Side-chain replacements in an antibody Fv directed at a helix-turn-helix protein

The target was a helix-turn-helix XRE-family like protein.

Target sequence: MDQMDSIAVRIRIAMARENVSARELATRTNLSESTIYKASKEENDEKTSLKTIRLLADALNVSAKWLACLE

Starting Fv, with heavy chain (HC) and light chain (LC) each numbered sequentially: VH: QVQLVESGGGVVQPGRSLRLSCAASGFTVISAYMHWVRQAPGKGLEWVAVMNQYRNSADYVDSVKGRFTISRDNSKNTLYLQMNRLRAEDTAVYYCARETIEELPDDDLGRVPSEYVWGQGTTVTVSS VL: DIQMTQSPSSLSASVGDRVTITCRASQGIENALGWYQQKPGKAPKRLIYAADNLESGVPSRFSGSGSGTEFTLTISSVQPEDFVTYYCLQDLWSPLTFGGGTKVEIK

Predicted complex (target, then binder):
């Protein structure tokens, strides 16, 4: 299966590009590591709130619209 | 325990500059979203600027872009608003506000409300 | 930017009246809306967060409802201390935006 373009995929791409672990991202966002792991899984794309996506985008230095797959 | 104390307001002529300070205690300014919000006399609240947590990225309301600069000094635990080329419409009480994330316990990925703490405000009057 | 349209801009009520204030967002903001009360000369105080959650210590006569683009603050029985100004704030997207405010006045 080709890697789909999705919220979870873009989170993992941004984390890899920034060389940021889930632990460090949790520190930067004040979210639990559990929330970050769940948001990184494609099965949760429809459940991940836009607020969570905004927080992750800010911490990963990417556009929130891009991370939300709105551009 | 958490406190924000604004200072640096005053009366200035149009075209001049002021620098507002927001001294924080009970938390570190880098660990939170830090905001400036203003309220003109007899008017509503207007968001002015934000400094993102753990990064130097900032955003501004359009009417102040290019004139105002938000910054922080982590060693002094203080947030700043540099206001250049002041105009009469910048006359307001300026509030500093801390935004932090309080993730709610639940089964969903959805509930991450923000918590806000406000300072008492500092008054800027721009008049000729 | 998301525009918050708050209505009415002012209203008159008697003690004991039910008061309803609305905010409309120009785009969907899920439940990222807070309701704030501001007394003259004071910083705003949050009453409701995430559209419908009552802040600790806020009287139960205050309630919030709505999601997406339409939101309502209700005061079920207005008390003398409630004749102040109220604002909504969306905090989903930067820049954060406030509604224009509603001044609740004694009739």
């Amino acid at each position: 299966m080709d890697q789909m373009d999705s919220i979870a995929v873009r989170i993992r791409i941004a984390m890899a590009r920034e060389n940021v672990s889930a632990r460090e991202l949790a520190t930067r966002t004040n979210l639990s590591e559990s929330t970050i792991y769940k948001a990184s899984k494609e099965e949760n794309d429809e459940k991940t709130s836009l607020k969570t996506i905004r927080l992750l985008a800010d911490a990963l230095n990417v556009s929130a619209k891009w991370l939300a797959c709105l551009e | 325990q958490v406190q924000l104390v604004e200072s640096g307001g005053g009366v200035v002529q149009p075209g001049r500059s002021l620098r507002l300070s927001c001294a924080a205690s009970g938390f570190t300014v880098i660990s939170a979203y830090m905001h400036w919000v203003r309220q003109a006399p007899g008017k509503g609240l207007e968001w002015v600027a934000v400094m993102n947590q753990y990064r130097n990225s900032a955003d501004y309301v359009d009417s102040v872009k290019g004139r105002f600069t938000i910054s922080r000094d982590n060693s002094k635990n203080t947030l700043y608003l540099q206001m250049n080329r002041l105009r009469a419409e910048d006359t307001a009480v300026y509030y500093c506000a801390r935004e932090t994330i309080e993730e709610l316990p639940d089964d969903d990925l959805g509930r991450v409300p923000s918590e806000y703490v406000w300072g008492q405000g500092t008054t800027v009057t721009v008049s000729s | 930017d998301i525009q918050m349209t708050q209505s009415p801009s002012s209203l008159s009520a008697s003690v004991g009246d039910r008061v309803t204030i609305t905010c409309r967002a120009s785009q969907g903001i899920e439940n990222a809306l807070g309701w704030y009360q501001q007394k003259p000369g004071k910083a705003p105080k949050r009453l409701i967060y995430a559209a419908d959650n009552l802040e600790s210590g806020v009287p139960s006569r205050f309630s919030g409802s709505g999601s997406g683009t339409e939101f309502t603050l209700t005061i079920s029985s207005v008390q003398p201390e409630d004749f102040v100004t109220y604002y909504c704030l969306q905090d989903l997207w930067s820049p954060l935006t406030f509604g224009g405010g509603t001044k609740v006045e004694i009739k």

Nothing was measured in an assay; all structures and effects on binding were predictions of a model.

1. Predicted affinity after HC Y33V and HC S114Y stood below that of the starting design. In CDR-H1, Y33 had rested against target L55 and hydrogen-bonded to target D58, while S114 in CDR-H3 had bonded to target K51. Valine lacks the ring and hydroxyl, and tyrosine may have crowded the lysine, but no reliable pose emerged and neither replacement could be singled out.

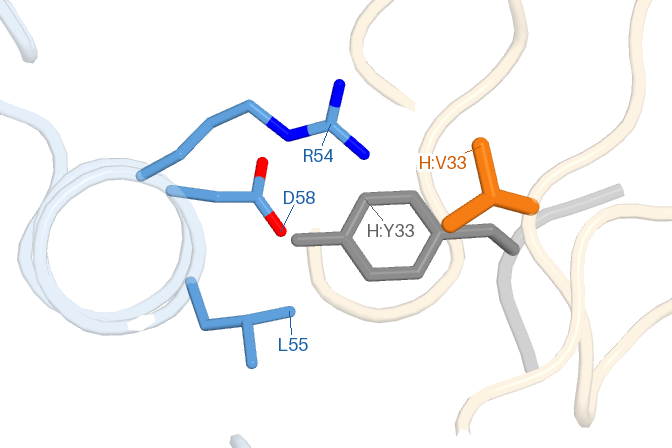
HC Y33V with target R54, L55 and D58, the old side chain in gray, the new in orange and the target's residues in blue. Dashes in these pictures mark polar contacts in a single prediction; some don't hold up in repeat predictions, and the text doesn't count them.

2. Relative to the current lead, HC Y54A with HC E99S gave a far poorer predicted binder. HC Y54 had lain against target R28, and HC E99 had formed a salt bridge with target R54. The mutant could not be placed with confidence; losing the aromatic surface, the charge or both may have been responsible.

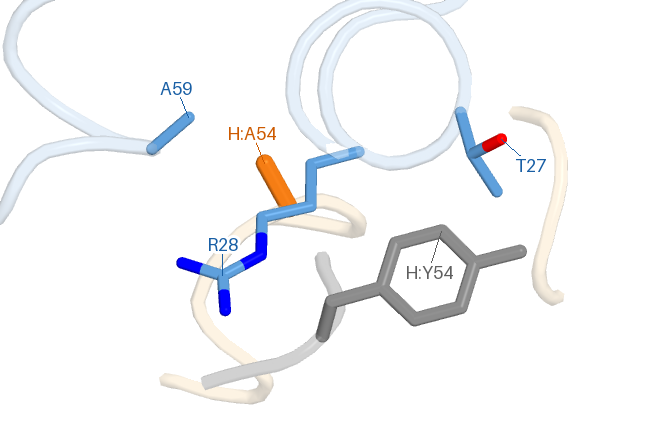
HC Y54A with target T27, R28 and A59.

3. LC A32D stabilized the modelled complex and was carried forward. The CDR-L1 alanine had made no lasting contact, whereas aspartate lay against target K51. An acid beside this lysine was plausibly favorable, although it formed no salt bridge, the bridge from LC D91 was lost, and HC L109 gave up contacts with target T48 and T52.

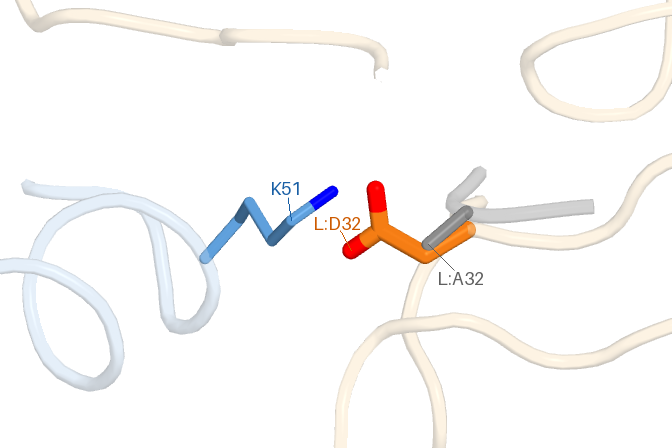
LC A32D with target K51.

4. Computed affinity after HC E103D fell below that of the current lead. Like glutamate, the shorter CDR-H3 acid touched target L31 and hydrogen-bonded to target S32 and T35. Elsewhere HC Q53 lost its bond to the backbone of target R28, but other interactions appeared, so the contacts did not clearly explain the decline.

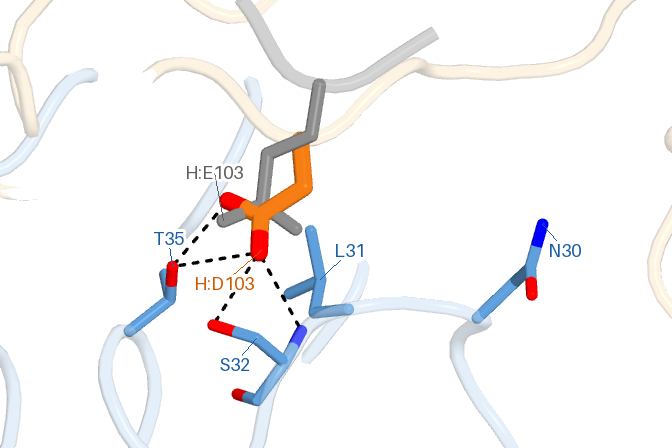
HC E103D with target N30, L31, S32 and T35.

5. Compared with the current lead, HC E103F with LC E30N made the Fv a much poorer binder in prediction. HC E103 had bonded to target S32 and T35, and LC E30 to the backbone of target L50. Phenylalanine's side chain cannot make such bonds and asparagine is shorter and neutral, so either could have contributed. No dependable structure was obtained.

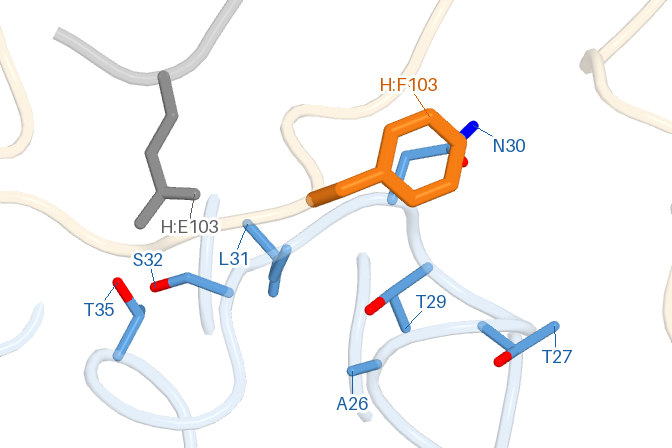
HC E103F, superimposed on the current lead's pose, with nearby target residues including L31, S32 and T35.

6. Together, HC G110S and LC E30G were predicted to destabilize the complex. The backbone of HC G110 had bonded to target S49 and T52, a close approach that may leave little room for a side chain. Glycine at LC 30 removed the side chain that had met target L50. The binding mode was uncertain, leaving both explanations tentative.

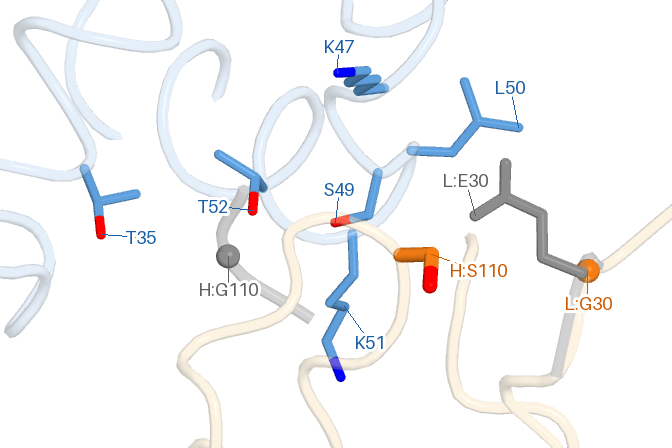
HC G110S and LC E30G, overlaid on the current lead's pose, with target residues including S49, L50, K51 and T52.

7. Expected affinity after HC D108F was lower than that of the current lead. The aspartate had only grazed target K38; phenylalanine found no steady partner, and the Fv sat differently on the target. The acid may have helped through longer-range attraction or by shaping CDR-H3.

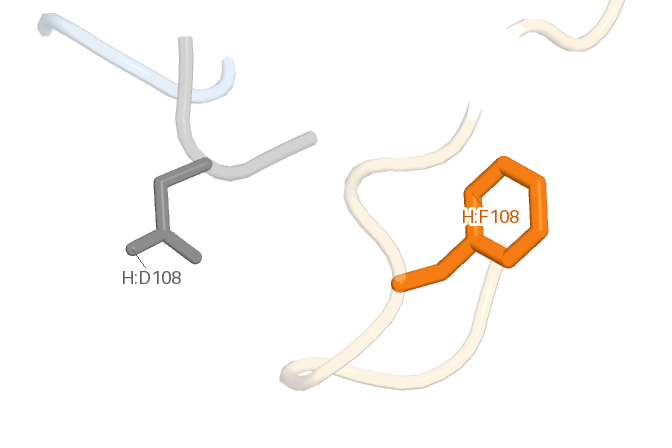
HC D108F, with the earlier Fv superimposed on the new pose.

8. Against the current lead, HC L109R with HC S114E yielded a far weaker modelled binder. The leucine had nestled against target K38, N44 and K47, and the serine had bonded to target K51. Arginine might have been repelled by the neighboring lysines, while glutamate, despite its complementary charge, might not have fitted. No trustworthy pose was available to check either idea.

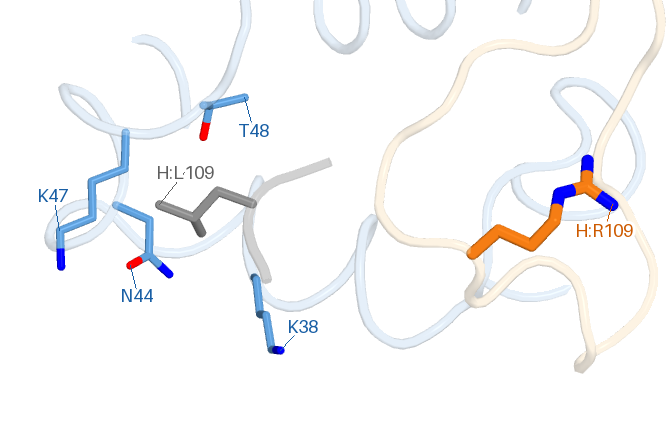
HC L109R, laid over the current lead's pose, with target K38, N44, K47 and T48.

9. HC D108W destabilized the computed complex. The glancing contact with target K38 again disappeared and the pose changed. Both aromatic replacements thus suggested that this position offered no hydrophobic pocket to fill.

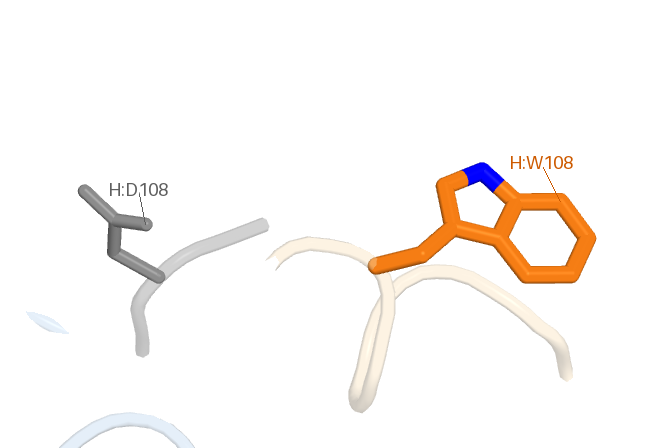
HC D108W, with the earlier Fv overlaid on the new pose.

10. Predicted affinity after HC N52K rose above that of the current lead, and the replacement was kept alongside LC A32D. The CDR-H2 asparagine had scarcely reached target D58, whereas lysine lay against it and formed a salt bridge, probably thanks to its length and positive charge. LC D32 and LC D91 also gained salt bridges with target K51.

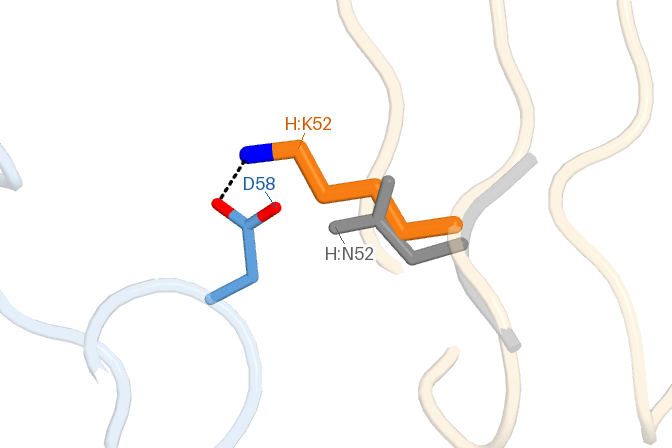
HC N52K with target D58.

11. Relative to the current lead, now bearing HC K52, HC E103D produced a poorer predicted binder. This time aspartate kept none of glutamate's contacts with target L31, S32 and T35. Its shorter reach may have made them less secure, although mutant 4 had shown that it could form them.

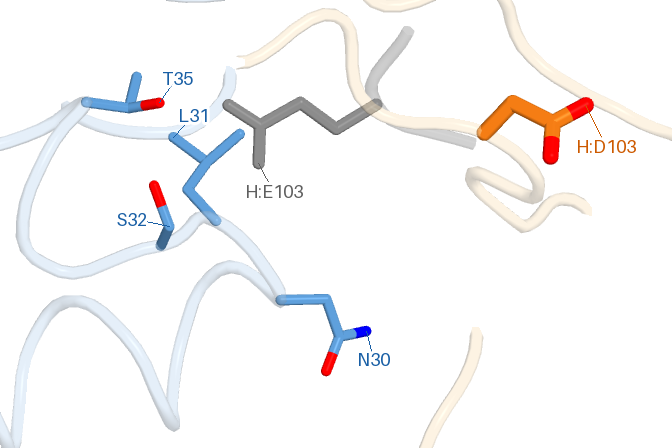
HC E103D in the HC K52 background, with target N30, L31, S32 and T35.

12. HC E103D combined with HC L104D left the modelled stability of the complex about unchanged, and the pair was not adopted. Here HC D103 retained the contacts with target L31, S32 and T35, while HC 104 made no steady contact as either residue. Comparison with mutant 11 suggested that HC L104D offset the shorter acid indirectly, perhaps through loop conformation or overall charge.

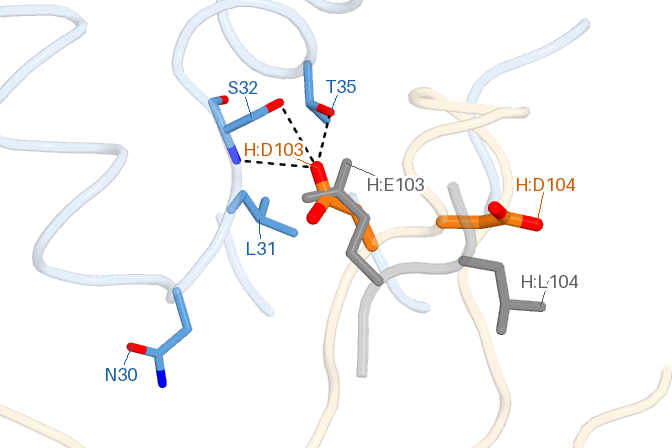
HC E103D and HC L104D with target N30, L31, S32 and T35.

13. Computed affinity after HC E99Y lay far below that of the current lead. The replacement removed the acid that had paired with target R54, and no well-defined pose remained. Tyrosine's bulk may have mattered, but the similarly large decline in mutant 2, which had serine here, was consistent with a need for the charge.

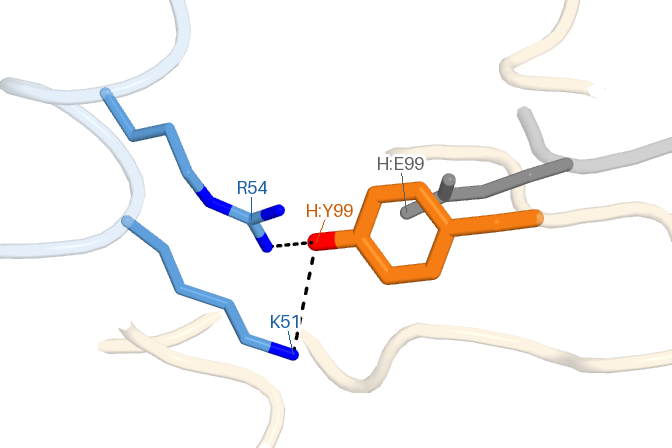
HC E99Y with target K51 and R54.

14. Compared with the current lead, HC Y54S with HC R55Y was expected to bind less well. Serine lost the ring's contact with target R28. The new tyrosine lay against target R28, D58 and A59, whereas arginine had touched target A59 and N61. Removing a positive charge near target R28 apparently did not make up for what the pair lost.

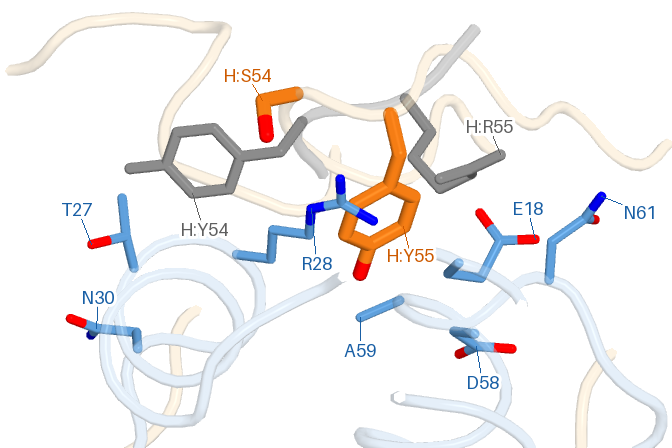
HC Y54S and HC R55Y with target residues including E18, R28, D58, A59 and N61.

15. HC T100V with HC P113S was predicted to stabilize the complex, and both were carried forward. Neither CDR-H3 position made steady target contact before or after. However, HC E99 gained a salt bridge with target K51 and HC G110 a backbone bond to target T52, while LC D32 lost its bridge and HC L109 some packing. The loop may have settled more favorably, though the share of each replacement was unresolved.

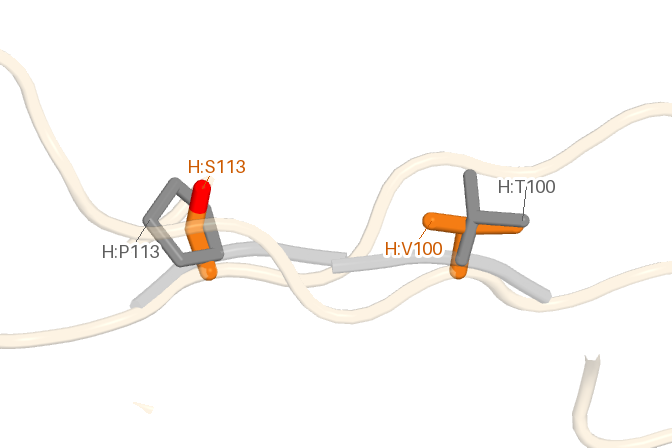
HC T100V and HC P113S in close-up.

16. Modelled affinity after HC E102R stood roughly level with that of the current lead, which was retained. Neither side chain engaged the target steadily, which probably explained the tolerance of charge reversal. New bonds from HC S31 and HC Q53 to target N30 brought no evident benefit.

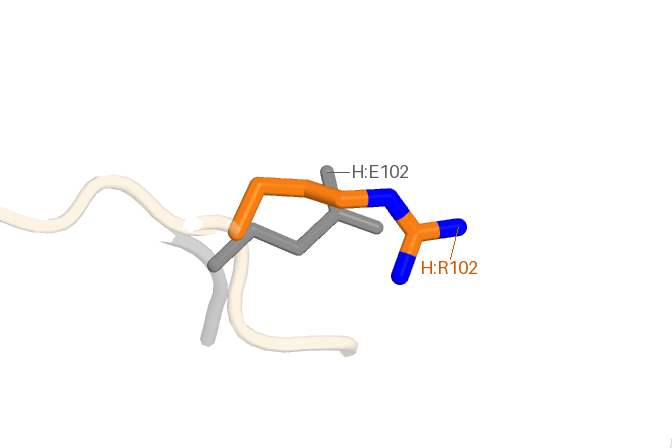
HC E102R in close-up.

The best design was mutant 15, which combined LC A32D with HC N52K, T100V and P113S. It was predicted to bind far better than the starting Fv, with a confidently modelled interface.

Final sequence: VH: QVQLVESGGGVVQPGRSLRLSCAASGFTVISAYMHWVRQAPGKGLEWVAVMKQYRNSADYVDSVKGRFTISRDNSKNTLYLQMNRLRAEDTAVYYCAREVIEELPDDDLGRVSSEYVWGQGTTVTVSS VL: DIQMTQSPSSLSASVGDRVTITCRASQGIENDLGWYQQKPGKAPKRLIYAADNLESGVPSRFSGSGSGTEFTLTISSVQPEDFVTYYCLQDLWSPLTFGGGTKVEIK

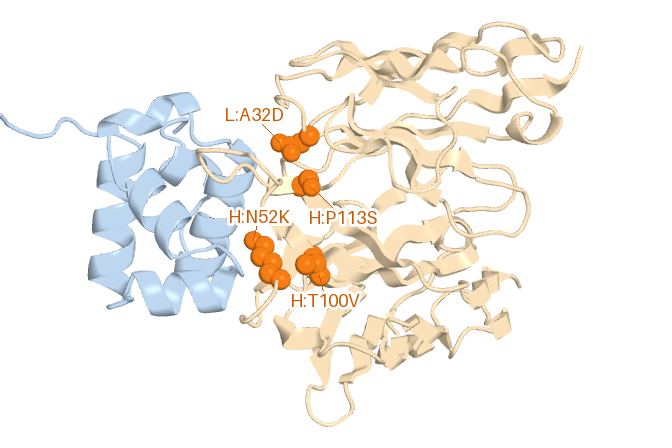
The final complex, with the target in pale blue, the Fv in pale orange and side chains that differ from the start as orange spheres.

Overall, the predictions favored charge complementarity along the target helix bearing K51, R54 and D58. This meant glutamate at HC 99 pairing with both basic residues, aspartates at LC 32 and LC 91 beside target K51, and lysine at HC 52 facing target D58. The favored interface also kept tyrosines at HC 33 and HC 54, leucine at HC 109, glycine at HC 110, serine at HC 114 and glutamate at LC 30, although these were changed only in double mutants. Glutamate at HC 103 suited target S32 and T35, with aspartate matching it only alongside HC L104D. Away from direct contact, the predictions preferred HC V100 and HC S113 as a pair. They disfavored aromatic residues at HC 108 and, more strongly, mutants that removed the acid at HC 99 or HC 103, or that combined HC R109 with HC E114.